The target is a tautomerase domain-containing protein from Trichostrongylidae, with the sequence: MPMVRVATNLPDKDVPANFEERLTDLLAESMNKPRARIAVEMMAGQRIMHGGVRNPVVLIKVHILYL

The starting binder is a nanobody, numbered sequentially along its chain: QVQLVESGGGLVQAGGSLRLSCAASGRTSGVVVMGWFRQAQGKEREFVATIFSLTDVTYYTNSVKGRFTISRDDATNTVYLQMNSLKPEDTAIYYCAAQELSLVLNLTDKNAMDYWGQGTQVTVSS

Structure prediction before any mutation:
Amino acid sequence: MPMVRVATNLPDKDVPANFEERLTDLLAESMNKPRARIAVEMMAGQRIMHGGVRNPVVLIKVHILYL
Amino acid sequence: QVQLVESGGGLVQAGGSLRLSCAASGRTSGVVVMGWFRQAQGKEREFVATIFSLTDVTYYTNSVKGRFTISRDDATNTVYLQMNSLKPEDTAIYYCAAQELSLVLNLTDKNAMDYWGQGTQVTVSS
């Protein structure tokens, strides 16, 4: 079961309420998995630097449970 | 295996307008960022505008804010750049770019883009 954690420096107001649904749909298609088998956690407004600058960045960490 | 095809470039007088189009084809379902970069003669390719499909938020380089508008047609996987109030400084080759979903998405970084079009010339005469 994929467990997906999203961290971003995008402010919360820029993340639509359906973001986790949109990401779940995209991942379900790409992994050929039911939506019910995917969990998505969103953490907006995080302090993130990439390449020495604070431009808009989204970090996506996928943990796949092999049970 | 994403192909990007730009159109709409050309010669225009300062103060004029152009609309660029970029059609994405192939395995596009994983593409989450699309946008435009430009390269003036003798300069490095620079960020112009991107749209992030998971938020629908748009990002612009400062020099084009208020003049350029990026938009996306979800049904056709096509991105547009409406360029108004064009200046000679906007003269460049404009490249469409796309980024697939990955562990690190940088929404404005040329080095994060996975696919590039061949470019379309925009020339703004004074």
């Amino acid at each position: 079961m994929p467990m997906v954690r999203v961290a971003t420096n995008l402010p919360d107001k820029d993340v639509p309420a359906n973001f986790e649904e949109r990401l779940t749909d995209l991942l379900a298609e790409s992994m050929n998995k039911p939506r019910a088998r995917i969990a998505v956690e969103m953490m907006a407004g995080q302090r993130i630097m990439h390449g020495g600058v604070r431009n808009p960045v989204v970090l996506i960490k996928v943990h796949i449970l092999y049970l | 295996q994403v192909q990007l095809v730009e159109s709409g470039g050309g010669l225009v007088q300062a103060g004029g307008s152009l609309r660029l189009s970029c059609a994405a084809s192939g395995r596009t379902s994983g593409v989450v960022v699309m946008g435009w970069f430009r390269q003036a003669q003798g300069k490095e390719r620079e960020f112009v505008a991107t749209i992030f499909s998971l938020t629908d938020v748009t990002y612009y380089t400062n020099s084009v804010k208020g003049r350029f508008t990026i938009s996306r047609d979800d049904a056709t996987n096509t991105v547009y750049l409406q360029m108004n109030s064009l200046k000679p400084e906007d003269t460049a080759i404009y490249y469409c770019a796309a980024q697939e979903l990955s562990l690190v998405l940088n929404l404005t970084d040329k080095n994060a883009m996975d696919y590039w079009g061949q470019g379309t010339q925009v020339t703004v005469s004074s």

All structures and binding outcomes described here are computational predictions, not measurements.

The first design makes the change V32S in CDR1, where Val32 only grazes the target's Leu26. For this variant, predicted affinity falls sharply relative to the starting binder, which remains the parent, the best design so far. The variant cannot be placed reliably on the target. So marginal a contact does not explain the loss, though valine may support the loop's shape.

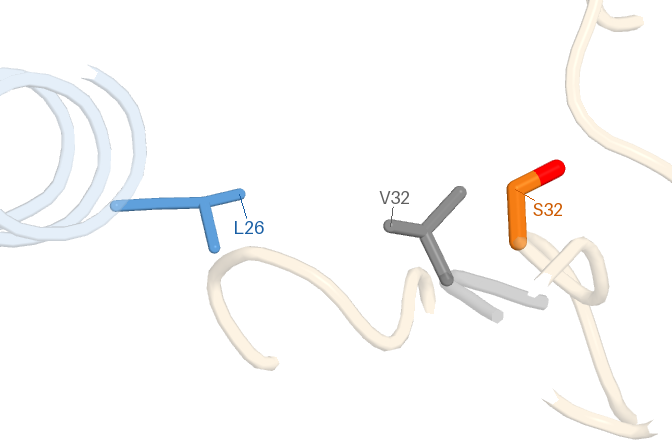
V32S beside target Leu26, with the old side chain in gray, the new one in orange and the target in blue. Dashes in these pictures mark polar contacts in a single prediction; the text counts only contacts that most of the models share.

L103S alters a CDR3 residue whose backbone hydrogen-bonds to that of target Ile60. The change is predicted to help binding and is carried forward. Ser103 keeps the bond, and binder Thr108 gains one to target Asn55. A position that binds through its main chain probably has little use for a large hydrophobic side chain.

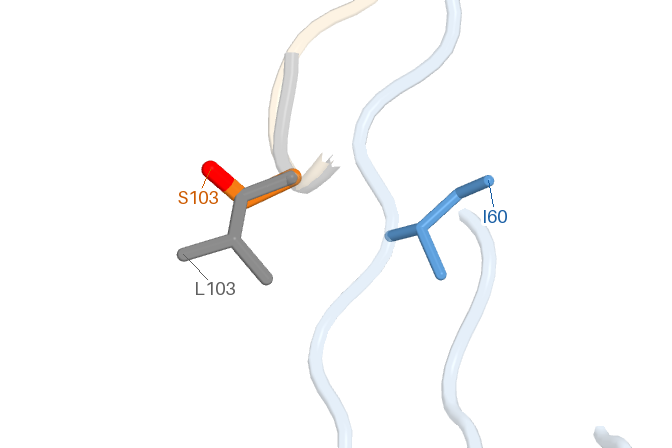
L103S beside target Ile60.

L54W/Y59V changes two CDR2 residues: Leu54, which lies against the target's helical Phe19 and Arg22, and Tyr59, which rests on target Leu10 and Pro56. With both introduced, modelled affinity falls, and the parent is kept. Trp54 additionally reaches target Leu23 and Leu26, but Val59 and binder Phe52 lose target Leu10. Added helix contact may fail to repay that loss.

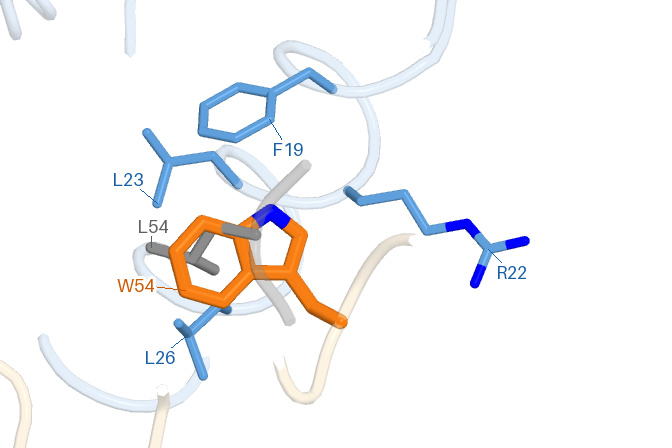
L54W with target Phe19, Arg22, Leu23 and Leu26, the old binder laid onto the new pose.

F52L/S103M replaces Phe52, which touches target Leu10, Phe19 and Val58, and Ser103, the backbone partner of target Ile60. For this variant, predicted affinity falls below the parent's. Met103 preserves the backbone bond, but Leu52 scarcely reaches Phe19, and binder Asp56 loses its salt bridge to target Arg22. The missing aromatic ring is a plausible cause, though not an isolated one.

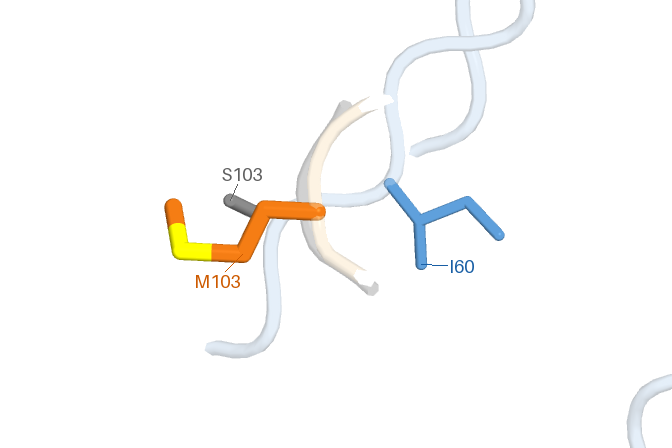
S103M beside target Ile60.

In S53I/S103N, both original serines take part in backbone hydrogen bonds, Ser53 with target Arg22 and Ser103 with target Ile60. The pair is predicted to hurt binding and is dropped. Both bonds survive and Asn103 adds another to Ile60, but binder Thr108 loses its bond to target Asn55. Binder Arg72 also comes close to Arg22, suggesting charge repulsion.

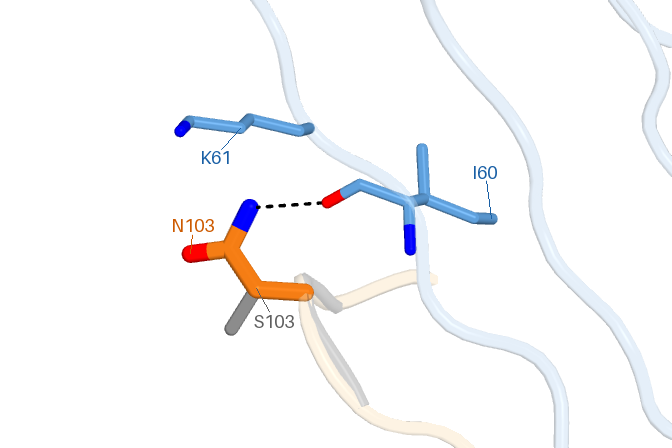
S103N with target Ile60 and Lys61.

L105E changes a CDR3 leucine that both pairs with the backbone of target Val58 and packs against that residue. With glutamate introduced, computed affinity falls steeply. The backbone bond persists, but the packing disappears, as does that of binder Leu101 against target Ile60. A carboxylate is probably costly to bury against this hydrophobic strand.

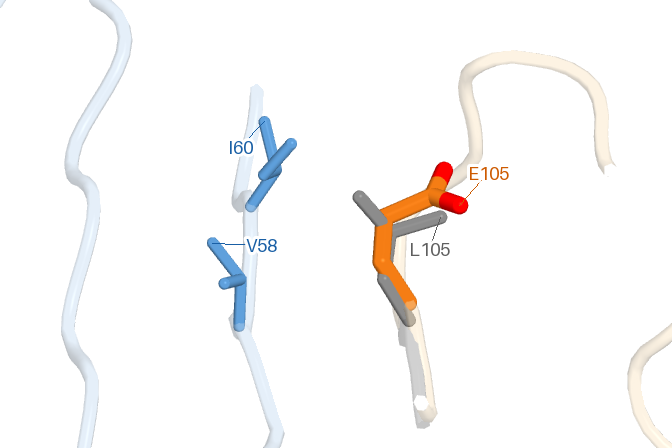
L105E with target Val58 and Ile60.

F52W/S53D enlarges the ring that meets target Leu10, Phe19 and Val58 and replaces the serine bonded to target Arg22. For this variant, predicted affinity falls far below the parent's. Both new residues keep those partners, while binder Val57 loses target Asp14 and binder Leu107 loses Leu10. The larger ring may displace its neighbours, but the contacts hardly explain so large a drop.

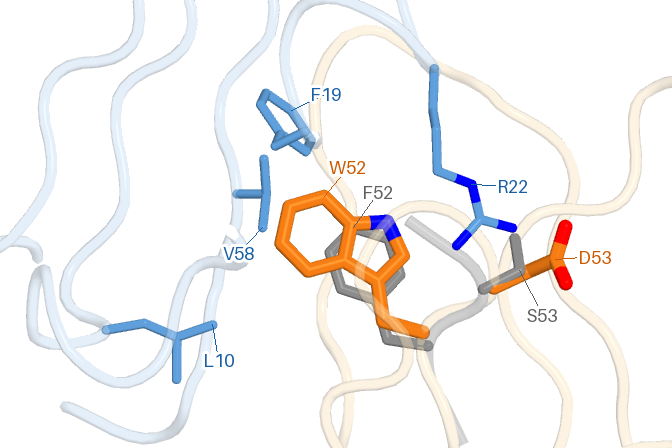
F52W/S53D with target Leu10, Phe19, Arg22 and Val58.

T55S/Y59V trims Thr55, which touches target Pro16 and Phe19, and Tyr59, which touches target Leu10 and Pro56. In the model this seems to hurt binding, so the parent stands. Ser55 retains only Pro16 and Val59 only Pro56. Binder Phe52 and Leu107 also leave Leu10, although binder Val57 reaches it. The smaller side chains probably cover this hydrophobic surface less well.

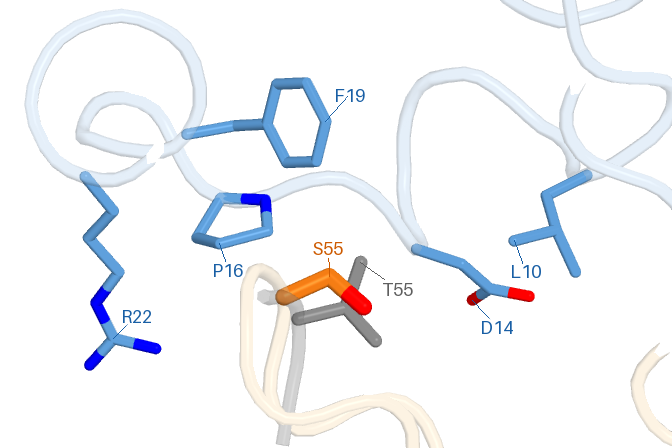
T55S with target Leu10, Asp14, Pro16, Phe19 and Arg22.

V57H/N106D changes the binder's Val57, which contacts target Asp14, and Asn106, which hydrogen-bonds to target His50 and touches the target's own Val57. With the pair introduced, predicted affinity rises, giving a new parent. His57 stays against Asp14, and Asp106 keeps both partners while adding packing against His50, although binder Thr108 loses its bond to target Asn55. A carboxylate may suit the histidine better, but either change could be responsible.

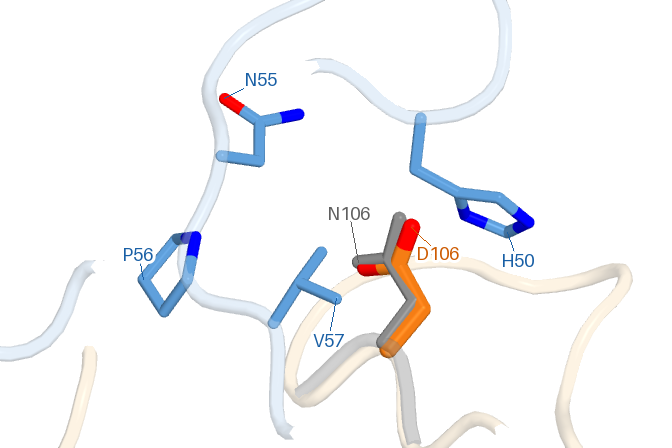
N106D with target His50, Asn55, Pro56 and Val57.

L54S/T55N alters the CDR2 neighbours that share target Phe19, with Leu54 also touching target Arg22 and Thr55 target Pro16. For this variant, predicted affinity falls sharply. Neither new residue holds a stable contact, and binder Ser53 and Asp56 lose their bonds to Arg22, which turns to CDR1 instead. The pair probably removes nonpolar surface that seats CDR2 on the helix.

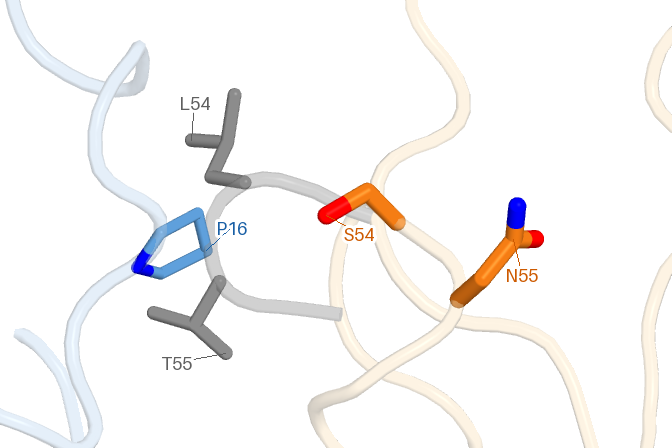
L54S/T55N with target Pro16, the old binder laid onto the new pose.

L105N/T108L replaces Leu105, on target Val58, and Thr108, on target Pro56. In the model the pair seems binding-neutral, and the parent is retained. Asn105 keeps the packing and backbone pairing and adds a hydrogen bond to the Val58 backbone, while Leu108 touches target Asn55 as well as Pro56. These gains may offset the withdrawal of binder Tyr59 and Leu107 from target Leu10.

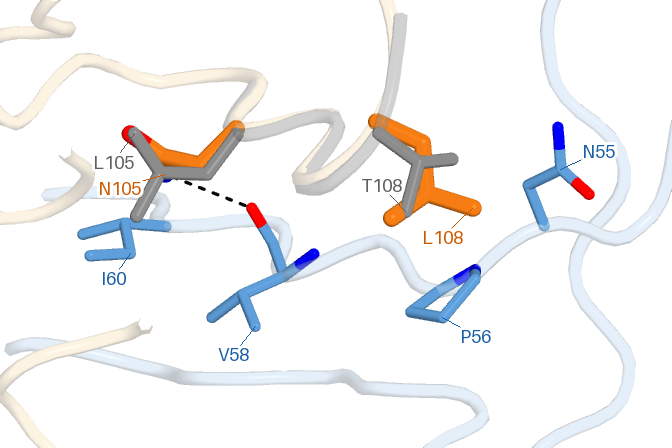
L105N/T108L with target Asn55, Pro56, Val58 and Ile60.

Y59L alone replaces the tyrosine spanning target Leu10 and Pro56. With leucine introduced, predicted affinity falls. The new residue reaches only Pro56, and binder Phe52 and Leu107 lose Leu10, although binder His57 gains it. This echoes both designs containing Y59V and suggests that a smaller aliphatic side chain cannot stand in for the ring.

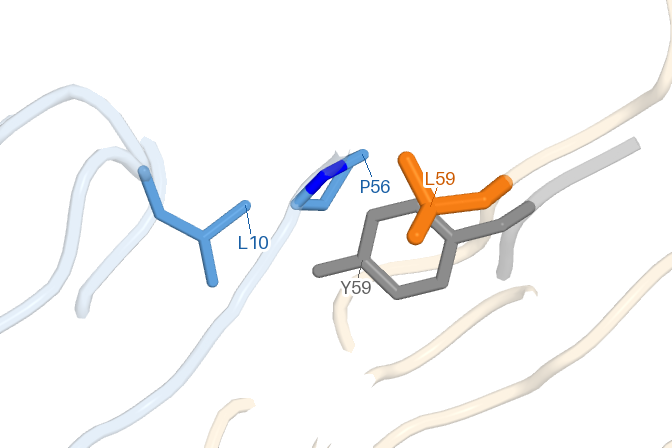
Y59L with target Leu10 and Pro56.

L105I/T108G again changes the CDR3 residues lying on target Val58 and Pro56. For this variant, computed affinity rises, and it becomes the parent. Ile105 keeps both interactions with Val58, while Gly108 only brushes target Asn55. Binder Tyr59 now lies against Asn55 and hydrogen-bonds to it, and binder His57 takes over target Leu10 from Tyr59 and Phe52. Glycine may make room for this shift, or isoleucine may favor the strand conformation; their effects are not separated.

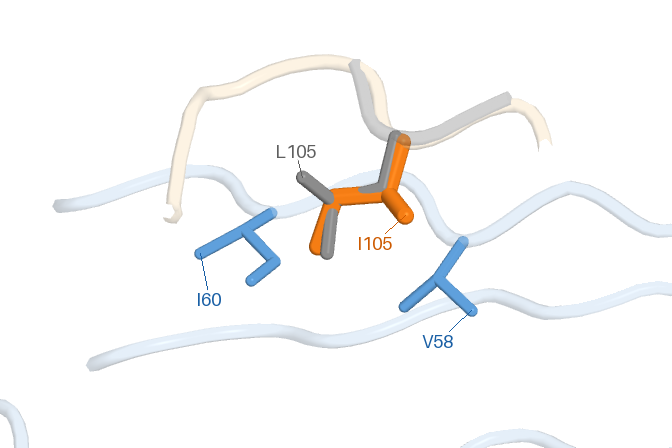
L105I with target Val58 and Ile60.

R27Y changes a CDR1 arginine with no lasting target contact. It is predicted to be binding-neutral and is not kept. Tyr27 also stays clear of the target, which probably explains the indifference.

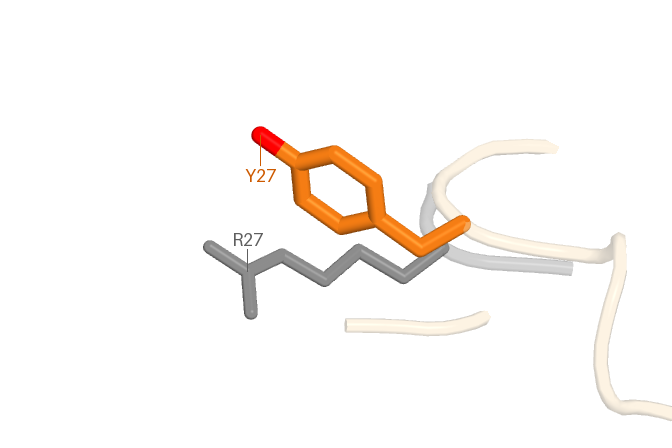
R27Y, with no target residue near enough to be drawn.

I105F puts a ring in place of the isoleucine on target Val58. With phenylalanine introduced, modelled affinity falls steeply. Phe105 keeps Val58 and adds target Ile60, but binder Phe52 loses target Phe19 and binder Leu101 loses target Leu23. The ring is probably too bulky to fit without disturbing the surrounding packing.

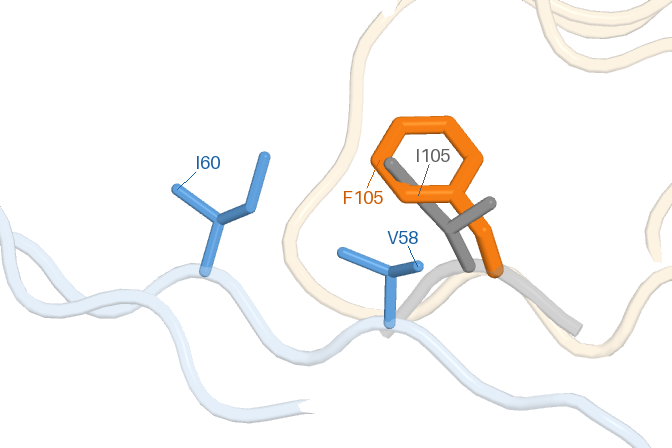
I105F with target Val58 and Ile60.

R27Y/S29I changes the free Arg27 together with Ser29, which lightly touches target Leu26 and Glu29. For this variant, expected affinity stays about level, so the parent stands. Tyr27 remains unengaged, and Ile29 rests against target Glu29 and Ser30, a peripheral gain perhaps cancelled by binder Leu101 losing Leu26.

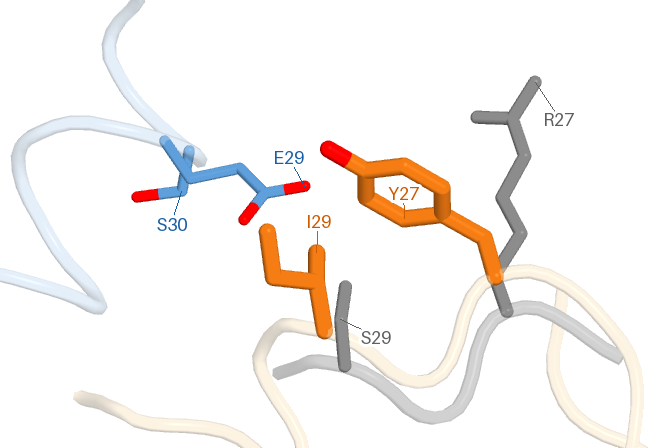
R27Y/S29I with target Glu29 and Ser30.

Y59G/D109Y replaces Tyr59, which engages target Asn55 and Pro56, and Asp109 in CDR3, which skims target His50 and Asn55. The pair is predicted to hurt binding severely. Neither new residue keeps a steady contact, and binder His57 and Ile105 lose their packing on target Leu10 and Val58, respectively. Losing the ring at 59 is a likely contributor, given Y59L.

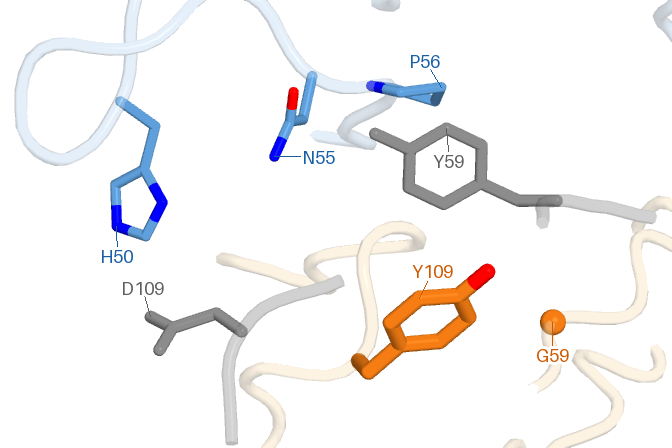
Y59G/D109Y with target His50, Asn55 and Pro56.

R27Y/S53T alters the free Arg27 and Ser53, which makes a backbone hydrogen bond with target Arg22. With both introduced, predicted affinity holds about steady, and neither is kept. Tyr27 again finds no partner and Thr53 preserves the bond. Binder Asp56 loses its salt bridge and binder Arg72 approaches Arg22, so neither event appears decisive.

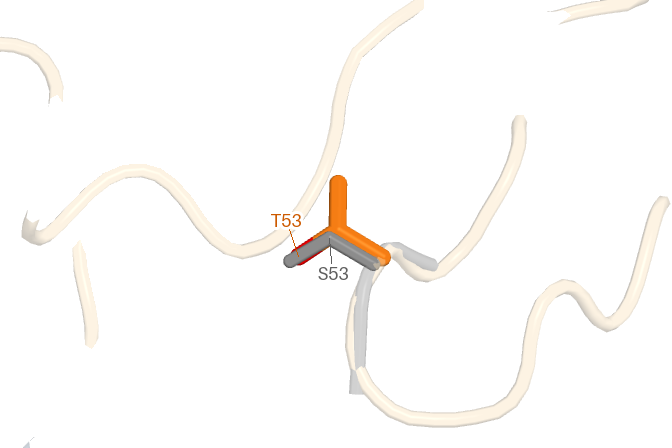
S53T, with no target residue near enough to be drawn.

D106E/G108Y lengthens Asp106, which hydrogen-bonds to target His50 and Asn55, and adds a ring at Gly108, beside Asn55. For this variant, predicted affinity falls far below the parent's. Glu106 keeps His50 but loses Asn55, and Tyr108 settles on Asn55 and target Pro56 while binder Tyr59 loses Asn55. Disruption of the hydrogen bonds around this asparagine is a plausible cause.

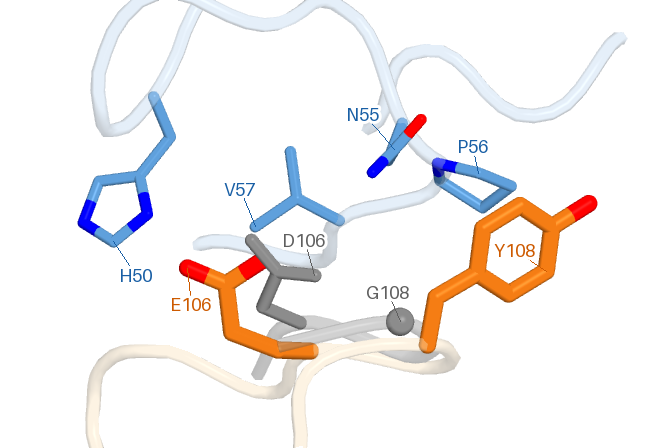
D106E/G108Y with target His50, Asn55, Pro56 and Val57.

The best design carries V57H/L103S/L105I/N106D/T108G. Its interface is modelled with confidence, and it is predicted to bind far better than the starting nanobody. Its sequence is: QVQLVESGGGLVQAGGSLRLSCAASGRTSGVVVMGWFRQAQGKEREFVATIFSLTDHTYYTNSVKGRFTISRDDATNTVYLQMNSLKPEDTAIYYCAAQELSSVIDLGDKNAMDYWGQGTQVTVSS

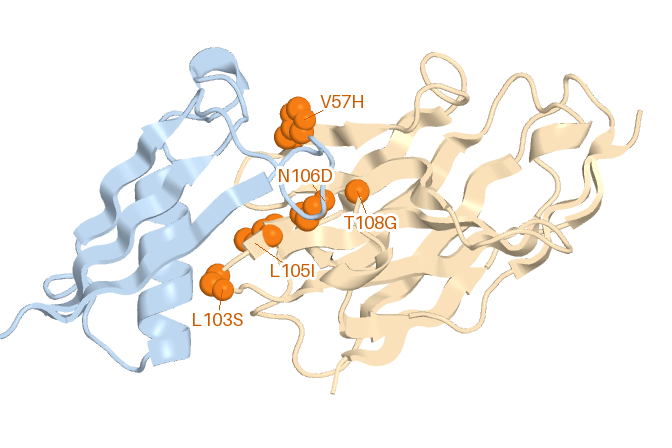
The final complex, with the target in pale blue, the binder in pale orange and the side chains that differ from the start as orange spheres.

The predictions favor a binder whose CDR3 pairs through the backbone at 103, 105 and 107 with target Ile60, Val58 and Pro56, flanked by hydrophobic packing from binder Leu101 and Val104. Serine does better than leucine at 103, and 105 suits a medium-sized, uncharged side chain such as isoleucine. Aspartate at 106, bonding to target His50 and Asn55, glycine at 108 and histidine at 57 are favored, though each only as part of a pair. In CDR2, the models favor Phe52, Leu54 and Thr55 around target Phe19, and Tyr59 on target Asn55 and Pro56. They argue against glutamate or a bulky ring at 105, smaller residues at 59, polar replacements at 54 and 55 together, joint enlargement of 106 and 108, and serine in place of binder Val32.